Editing an antibody Fv against BolA-like protein

Target, BolA-like protein: MSLKAKLEEALTKALKPTFLELIDQSGGCGPSFVIKIVSKQFTNVKLLERHRMVNSAIAEHMPLIHSVSMKCKTPEEFHTETQNM

Starting Fv, with each chain numbered sequentially: VH: EVQLVESGGGLVQPGGSLRLSCAASGYTLKFSYVNWVRQAPGKGLEWVGDIYVSTGVTNYNQNFKDRFTISRDKSKNTAYLQMNSLRAEDTAVYYCARGGLDPLLGIIIEYWGQGTLVTVSS VL: DIQMTQSPSSLSASVGDRVTITCRASESITRNGVSDLNWFQQKPGKAPKLLIYSASKLQSGVPSRFSGSGSGTDFTLTISSLQPEDFATYYCHQDYDTPQAFGQGTKVEIK

This is the structural model for those sequences.
Amino acid sequence: MSLKAKLEEALTKALKPTFLELIDQSGGCGPSFVIKIVSKQFTNVKLLERHRMVNSAIAEHMPLIHSVSMKCKTPEEFHTETQNM
Amino acid sequence: EVQLVESGGGLVQPGGSLRLSCAASGYTLKFSYVNWVRQAPGKGLEWVGDIYVSTGVTNYNQNFKDRFTISRDKSKNTAYLQMNSLRAEDTAVYYCARGGLDPLLGIIIEYWGQGTLVTVSS
Amino acid sequence: DIQMTQSPSSLSASVGDRVTITCRASESITRNGVSDLNWFQQKPGKAPKLLIYSASKLQSGVPSRFSGSGSGTDFTLTISSLQPEDFATYYCHQDYDTPQAFGQGTKVEIK
Repeated sequence: MSLKAKLEEALTKALKPTFLELIDQSGGCGPSFVIKIVSKQFTNVKLLERHRMVNSAIAEHMPLIHSVSMKCKTPEEFHTETQNM
Repeated sequence: EVQLVESGGGLVQPGGSLRLSCAASGYTLKFSYVNWVRQAPGKGLEWVGDIYVSTGVTNYNQNFKDRFTISRDKSKNTAYLQMNSLRAEDTAVYYCARGGLDPLLGIIIEYWGQGTLVTVSS
Repeated sequence: DIQMTQSPSSLSASVGDRVTITCRASESITRNGVSDLNWFQQKPGKAPKLLIYSASKLQSGVPSRFSGSGSGTDFTLTISSLQPEDFATYYCHQDYDTPQAFGQGTKVEIK
């Protein structure tokens, strides 16, 4: 199972997302990802803590990862963005 | 209109196997959790497990983990319940159910199929 | 695993009565002010129908005589004025943690 698939599994198990996208930006420096995740569990949770929740979910795999960046939204925030565009 | 149609139910002997299908129309399952829920005759609802269609990640009620497997085929917009080593107590109506049409692809069970009957008897 | 216990198991009431059904989770199903507790109605021979989600939010198309309340471990479904079409079995359900679980059901009979 690929590192991307392992991250998807970990994030799905821990955060029960209703949208999950891992963009593989890996290059010569090693595995790199952009994580876009929408989870009800982020409701009433500040952005720094959302990032901590994601990092905690993938912590087992972090030694294999060169870089990760993330966008963490609630379902309400995600819905509002798509309608205001 | 969203429709879920279960199929594959029927009579099977104890120890047998059966695969149920849950076909979705009017809606793609891609960002959906598809749940399997069963109801024995005259009894309450029992959650069997679910699958996140996008990643294929499954969760099970531990009573079924070793005997039942949930899977999906994204190209057919279909989820499956593979049941092995069937017992008389597995006799039930099996429902598939999924989250709402909300563009946020809710985790909440909103839409139900009509169910398919599985009877385990010699 | 989170156990869901409903009370009562059955009740009999007249049209117009206020009906209250309770549901208790064996541990909290509330996260940051959001309770992952849902209520379903099931009529004989039919699939369940969602009434209330997130403890208190009324599903579209459900009559306003249905309401839900509670947080933490204790939740209530109320039917403010029972109607003949409300004869059914009612289930609470948690989708807070895996495995998901339903209560054992409450059968409501109309006199």

All structures and binding effects described here are computed predictions, not measurements.

Q: The starting design is the first baseline. Its heavy-chain Leu104, in CDR-H3, rests against target Pro75 and Glu76, and light-chain Arg31, in CDR-L1, against target Gln41. What does heavy-chain Leu104Trp + light-chain Arg31Glu do?

A: Predicted binding is much weaker, so the baseline stays. Trp104 lies against target Lys40 and Pro75, Glu31 finds no lasting partner, and hydrogen bonds to target Lys13 and Lys40 disappear elsewhere. The bulky ring, the charge reversal or both may be responsible.

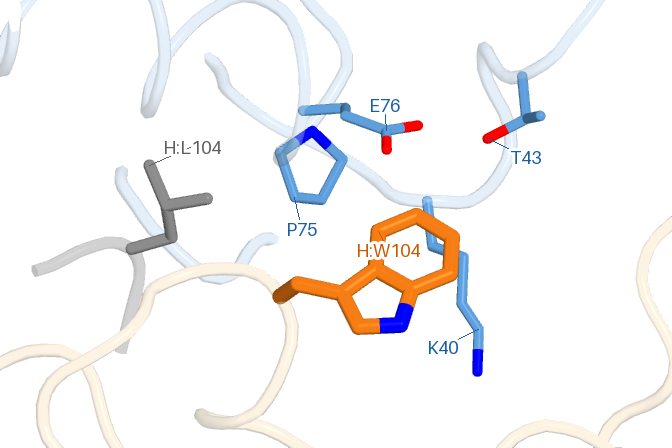
Heavy-chain Leu104Trp near target Lys40, Thr43, Pro75 and Glu76, with the old binder overlaid on the new pose, the old side chain gray, the new one orange and target residues blue. Each close-up shows one of several predicted models, with close polar atoms joined by dashes; the text counts only contacts that most of the models share.

Q: The backbone of heavy-chain Thr58 hydrogen-bonds to target Lys13, heavy-chain Asp102 grazes target His79, and heavy-chain Leu105 has no stable contact. How does Thr58Asn + Asp102Gln + Leu105Ile fare?

A: This mutant is inferior by the score and is dropped. Asn58 loses the hydrogen bond, while Gln102 and Ile105 only brush target His79 and Pro75. The light chain gains salt bridges to target Lys16 and Lys40, so the contacts do not clearly explain the decline.

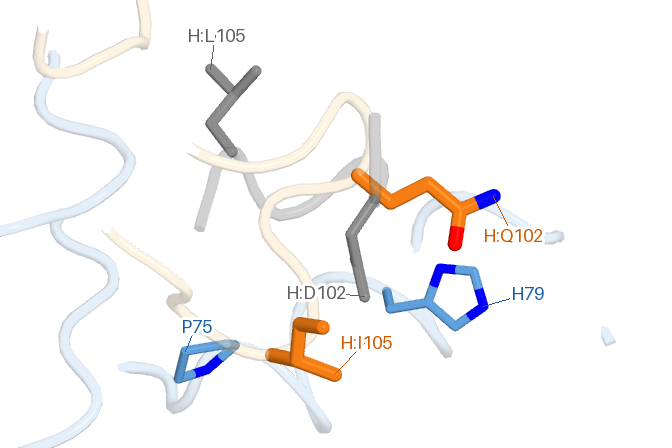
Heavy-chain Leu105Ile and Asp102Gln near target Pro75 and His79, with the old binder overlaid on the new pose.

Q: Heavy-chain Phe31, in CDR-H1, leans on target Phe19, and heavy-chain Gly106, in CDR-H3, skims target Thr18. What follows from Phe31Asn + Gly106Ala?

A: The pair is expected to help and becomes the baseline. Asn31 touches target Thr18 and Phe19 only lightly, but Ala106 and its neighbor Ile107 now both press against Thr18. The added methyl group may fill a small gap beside this target strand, although the two edits are not separated.

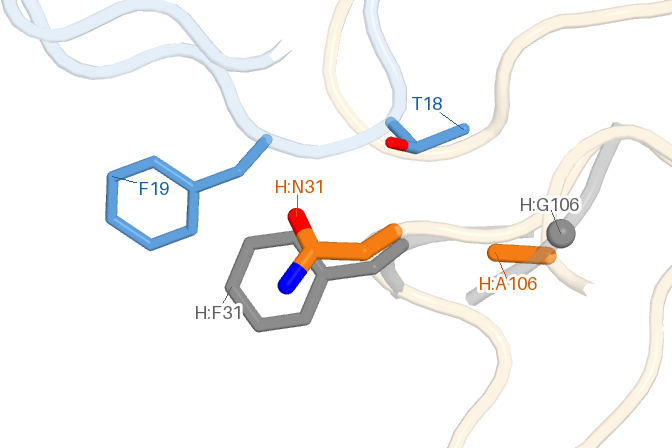
Heavy-chain Phe31Asn and Gly106Ala beside target Thr18 and Phe19.

Q: Heavy-chain Leu104 contacts target Pro75 and Glu76, and light-chain Asp36 forms a salt bridge with target Lys40. What about heavy-chain Leu104Gln + light-chain Asp36Glu?

A: Predicted binding is weaker, and neither edit is kept. Glu36 preserves the salt bridge, but Gln104 retains only Pro75. Despite gains elsewhere, heavy-chain Pro103 leaves target His79 and heavy-chain Ile107 leaves target Thr18. A polar side chain at 104 may seat CDR-H3 less well, though the longer acid could also contribute.

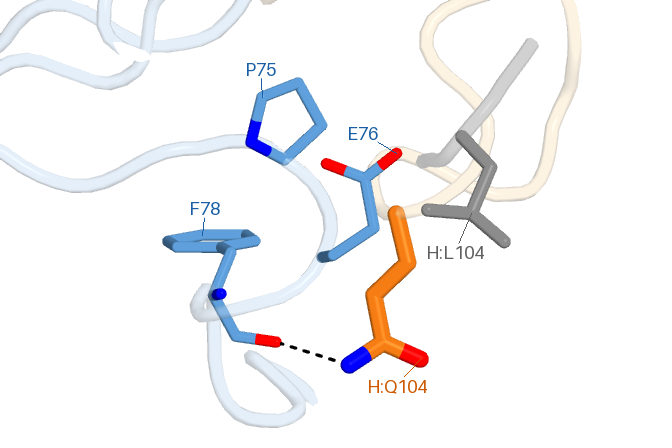
Heavy-chain Leu104Gln near target Pro75, Glu76 and Phe78.

Q: Heavy-chain Tyr52, in CDR-H2, lies against target Thr12 and Pro17. Light-chain Asn32 touches target Val45 and hydrogen-bonds through its backbone to target Asn44, while light-chain Asp36 pairs with target Lys40. What happens with heavy-chain Tyr52Phe + light-chain Asn32Asp + Asp36Pro?

A: The mutant is far inferior by the score, leaving the baseline unchanged. No reliable binding arrangement emerges, so its contacts cannot be read. Proline cannot form the salt bridge and restricts the backbone, which makes it a plausible but unproven cause.

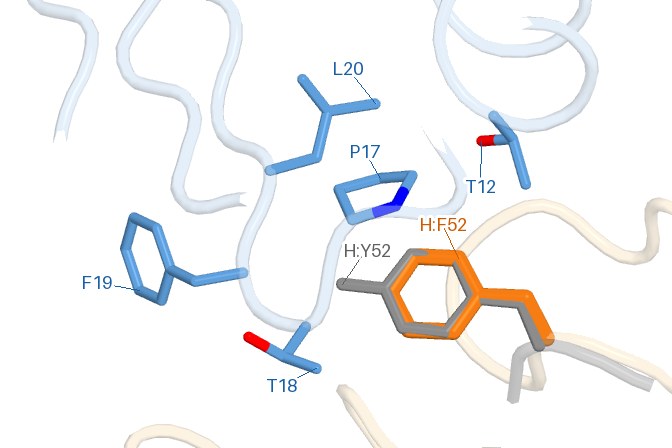
Heavy-chain Tyr52Phe with target Thr12, Pro17, Thr18, Phe19 and Leu20.

Q: Heavy-chain Tyr33, in CDR-H1, covers target Lys16 and Pro17 and hydrogen-bonds to the Pro17 backbone. Heavy-chain Asp102 just reaches target His79. How does Tyr33Trp + Asp102Asn compare?

A: Predicted binding is stronger, and this becomes the baseline. Trp33 keeps the hydrogen bond and spans target Thr12 and Lys16, while Asn102 remains peripheral. Heavy-chain Asn31 gains a hydrogen bond to the backbone of target Leu20, although heavy-chain Thr58 and Asn59 lose theirs to target Lys13. Tryptophan probably suits the site by combining a broad ring with an NH donor, but removing the charge at 102 may also matter.

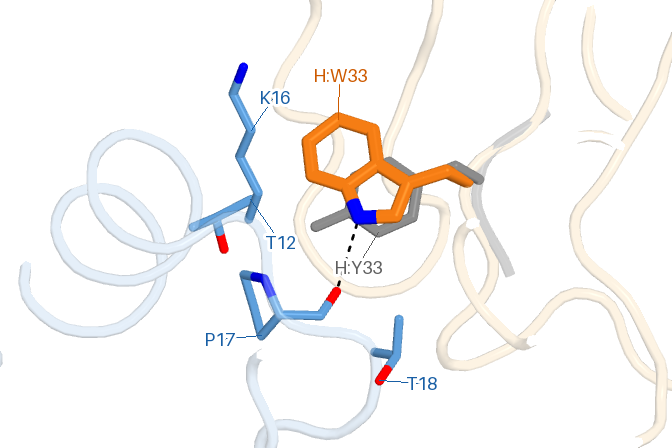
Heavy-chain Tyr33Trp among target Thr12, Lys16, Pro17 and Thr18.

Q: Heavy-chain Leu104 now sits against target Glu76 and His79. Light-chain Thr30 has no consistent contact, and light-chain Thr98 grazes target Lys16. What comes of heavy-chain Leu104Ile + light-chain Thr30Ile + Thr98Ser?

A: The mutant is superior by the score, and all three edits enter the baseline. The edited positions keep the same contacts. However, heavy-chain Pro103 gains target Phe78, and light-chain Asn32 gains hydrogen bonds to the backbone of target Gln41 and Thr43, while light-chain Val34 loosens from Thr43. The benefit may be indirect, through better seating of the loops.

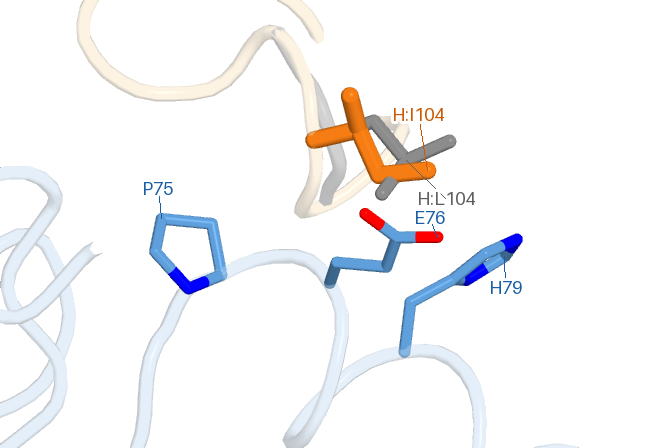
Heavy-chain Leu104Ile near target Pro75, Glu76 and His79.

Q: Heavy-chain Tyr52 meets target Thr12 and Pro17, and heavy-chain Ile104 meets target Glu76 and His79. What is the effect of Tyr52Phe + Ile104Val?

A: Predicted binding is essentially unchanged, and the baseline is retained. Both residues keep their partners, and Phe52 adds target Thr18. The tyrosine hydroxyl appears dispensable, and a slightly smaller branched side chain seems acceptable at 104. This also points to the light-chain edits as the likelier problem in the earlier mutant containing Tyr52Phe.

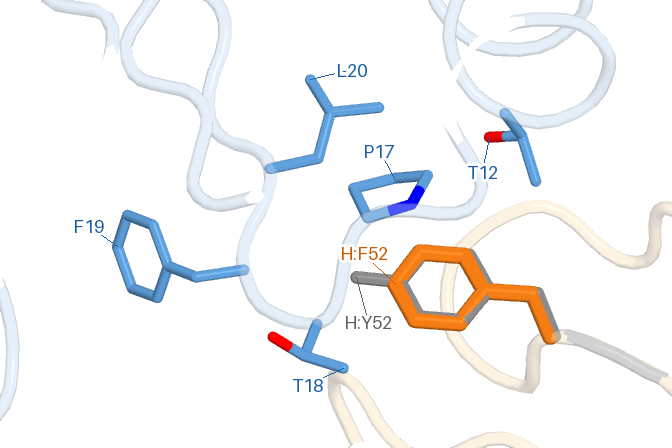
Heavy-chain Tyr52Phe beside target Thr12, Pro17, Thr18, Phe19 and Leu20.

Q: Heavy-chain Trp33 contacts target Thr12 and Lys16 and hydrogen-bonds to the backbone of target Pro17. Heavy-chain Ala106 rests on target Thr18. What does Trp33Phe + Ala106Gly do?

A: These edits are expected to hurt and are discarded. Phe33 keeps only Lys16, having no donor for the hydrogen bond, and Gly106 hardly reaches Thr18. Each edit removes an interaction, so either could account for the decline.

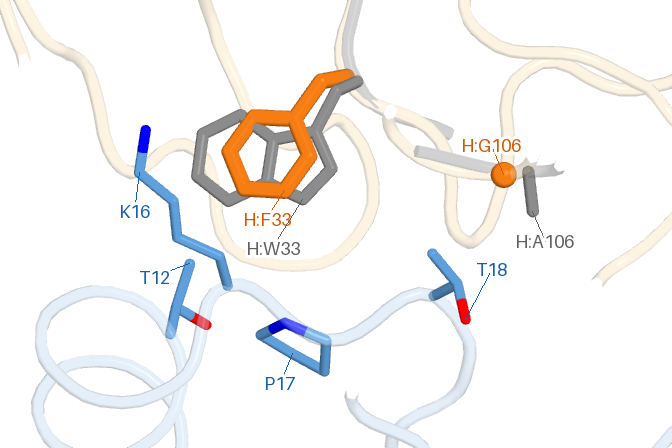
Heavy-chain Trp33Phe and Ala106Gly with target Thr12, Lys16, Pro17 and Thr18.

Q: Heavy-chain Asn31 touches target Phe19 and hydrogen-bonds to the backbone of target Leu20, while heavy-chain Ile104 contacts target Glu76 and His79. How does Asn31Tyr + Ile104Pro fare?

A: It is inferior by the score, so the baseline holds. Tyr31 keeps Phe19 but loses the hydrogen bond, and Pro104 only skims target Pro75 and Glu76. Heavy-chain Leu105 replaces Pro103 against target Phe78, and heavy-chain Ala106 leaves target Thr18, suggesting that a second consecutive proline reshapes CDR-H3.

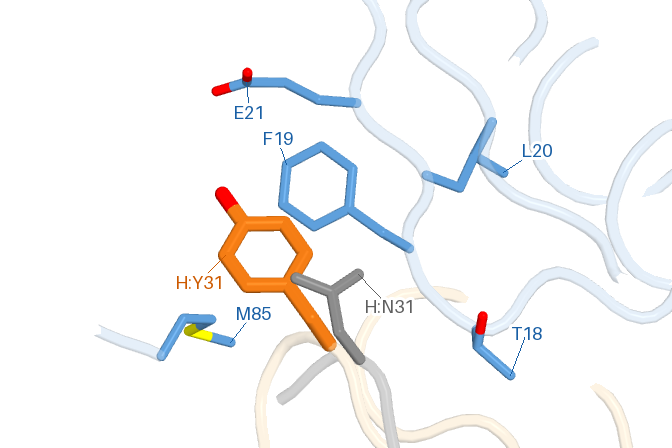
Heavy-chain Asn31Tyr near target Thr18, Phe19, Leu20, Glu21 and Met85.

Q: Heavy-chain Pro103 nestles against target Phe78 and His79. Heavy-chain Ile108 brushes target Lys40, the salt-bridge partner of light-chain Asp36. What follows from heavy-chain Pro103Asn + Ile108Leu + light-chain Asp36Lys?

A: Predicted binding is far weaker, and the mutant is set aside. Its placement on the target is too uncertain to assign contacts. Lys36 would bring a positive charge toward target Lys40, and losing Pro103 could loosen CDR-H3, but both explanations are inferences.

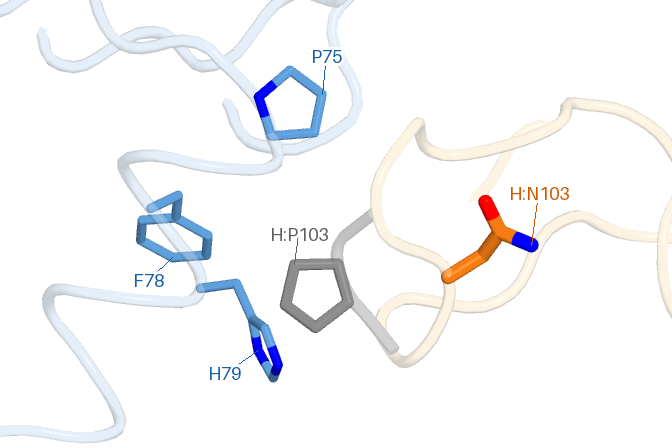
Heavy-chain Pro103Asn near target Pro75, Phe78 and His79, with the mutant overlaid on the earlier design's pose.

Q: Light-chain Asn32 hydrogen-bonds with target Gln41, Thr43 and Asn44 and touches target Val45. Light-chain Ser54 grazes target Lys40, and heavy-chain Pro103 contacts target Phe78 and His79. What about heavy-chain Pro103Ala + light-chain Asn32Asp + Ser54Phe?

A: The combination is expected to hurt and is not kept. Asp32 loses the hydrogen bonds and merely rests against Asn44, while Ala103 keeps only His79. Phe54 meets Lys40, but heavy-chain Ile107 loses that contact. Unlike asparagine, charged aspartate cannot donate side-chain hydrogen bonds to backbone carbonyls, which probably contributes.

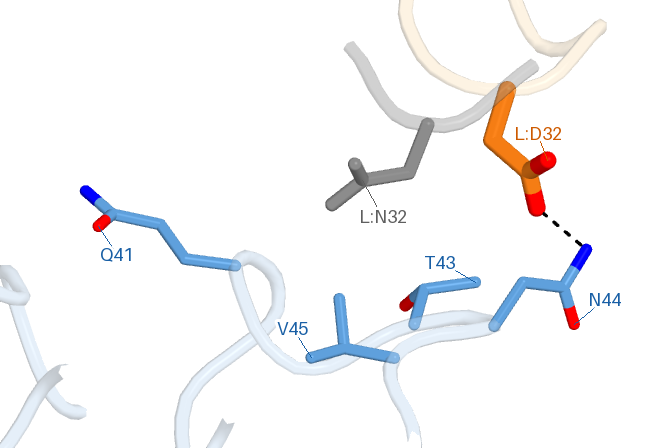
Light-chain Asn32Asp with target Gln41, Thr43, Asn44 and Val45.

Q: Heavy-chain Trp33 engages target Thr12, Lys16 and Pro17, and light-chain Val34 lightly touches target Lys40, Thr43 and Asn44. What happens with heavy-chain Trp33Leu + light-chain Val34Asp?

A: By the score it is greatly inferior, and the baseline stays. Neither new residue holds a stable contact, and heavy-chain Thr55 loses its packing and hydrogen bond with target Thr12. Leucine lacks both the broad ring and the donor, a likely cause, although the new charge at light-chain 34 may add to the damage.

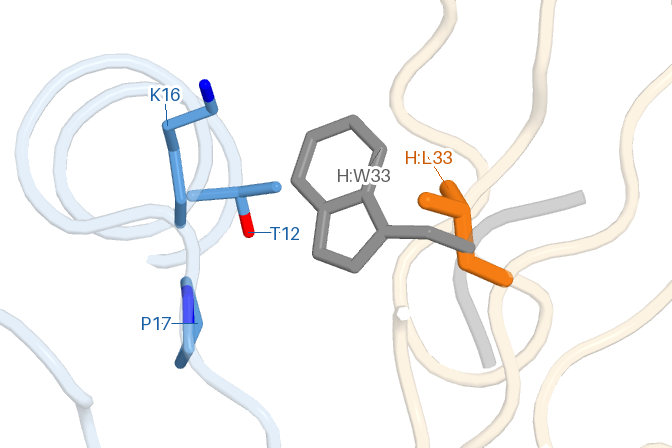
Heavy-chain Trp33Leu near target Thr12, Lys16 and Pro17.

Q: Heavy-chain Asn31 contacts target Phe19 and Leu20, heavy-chain Tyr52 contacts target Thr12 and Pro17, and heavy-chain Asn102 grazes target His79. How does Asn31Gly + Tyr52Val + Asn102Tyr compare?

A: Predicted binding is much weaker, so it is rejected. The binder shifts on the target: Gly31 loses the Leu20 hydrogen bond, Val52 keeps only Thr12, and Tyr102 just brushes target Thr82. Heavy-chain Thr55 also lets go of Thr12. Shrinking positions 31 and 52 together probably removes support along the target strand and the loop before it.

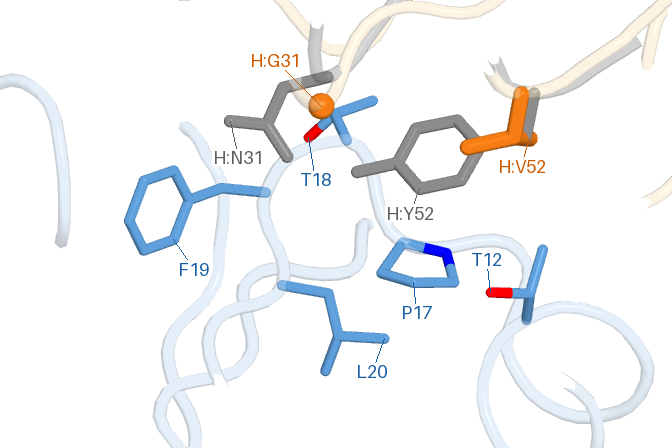
Heavy-chain Tyr52Val and Asn31Gly with target Thr12, Pro17, Thr18, Phe19 and Leu20.

Q: Heavy-chain Asn31 meets target Phe19 and Leu20, heavy-chain Pro103 meets target Phe78 and His79, and heavy-chain Ile104 meets target Glu76 and His79. What comes of Asn31Trp + Pro103Phe + Ile104Tyr?

A: The edits are expected to hurt, and the baseline remains. Trp31 keeps the hydrogen bond to the Leu20 backbone, Phe103 contacts target Thr18 and Phe78, and Tyr104 adds a backbone-to-backbone hydrogen bond with Glu76. Yet heavy-chain Ala106 and Ile107 both leave Thr18, suggesting that the larger rings displace the rest of CDR-H3.

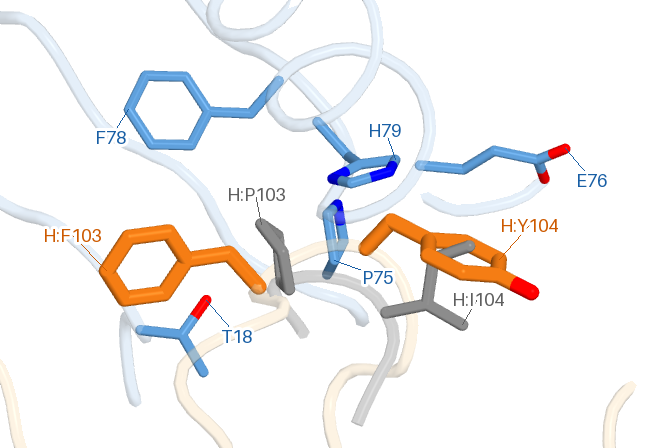
Heavy-chain Pro103Phe and Ile104Tyr near target Thr18, Pro75, Glu76, Phe78 and His79.

The best design overall carries heavy-chain Phe31Asn + Tyr33Trp + Asp102Asn + Leu104Ile + Gly106Ala and light-chain Thr30Ile + Thr98Ser. It is far superior to the start by the score, and its interface is predicted with confidence.

Final sequence: VH: EVQLVESGGGLVQPGGSLRLSCAASGYTLKNSWVNWVRQAPGKGLEWVGDIYVSTGVTNYNQNFKDRFTISRDKSKNTAYLQMNSLRAEDTAVYYCARGGLNPILAIIIEYWGQGTLVTVSS VL: DIQMTQSPSSLSASVGDRVTITCRASESIIRNGVSDLNWFQQKPGKAPKLLIYSASKLQSGVPSRFSGSGSGTDFTLTISSLQPEDFATYYCHQDYDSPQAFGQGTKVEIK

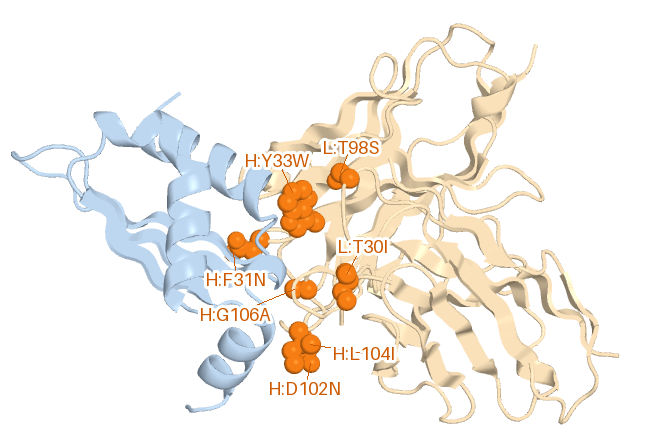
The whole final complex, with the target pale blue, the binder pale orange and side chains that differ from the start as orange spheres.

What does this target want from a binder? Because every mutant combines edits, individual preferences remain inferences. Around target Thr12, Lys16 and Pro17, the predictions favor a large aromatic hydrogen-bond donor at heavy-chain 33, preferably tryptophan, and tyrosine or phenylalanine at heavy-chain 52. Heavy-chain Thr55 and Val57 cover the adjoining target helix, and heavy-chain Asp50 pairs with target Lys16. Along the target strand, they favor asparagine at heavy-chain 31 for the Leu20 backbone, and heavy-chain Ala106 and Ile107 against Thr18.

Against the target helix bearing Glu76, Phe78 and His79, the predictions favor heavy-chain Pro103 followed by a compact branched residue, isoleucine or valine. On the light chain, they favor Arg31 against target Gln41, the amide of Asn32 facing the backbone of target Gln41 and Thr43, and Asp36 opposite target Lys40.

The predictions disfavor mutants that remove the donor at heavy-chain 33 or the ring at 52, replace heavy-chain Pro103, or put an aromatic residue, glutamine or proline at heavy-chain 104. They also weigh against new acids at light-chain 31, 32 and 34, and especially against giving up the acid at light-chain 36.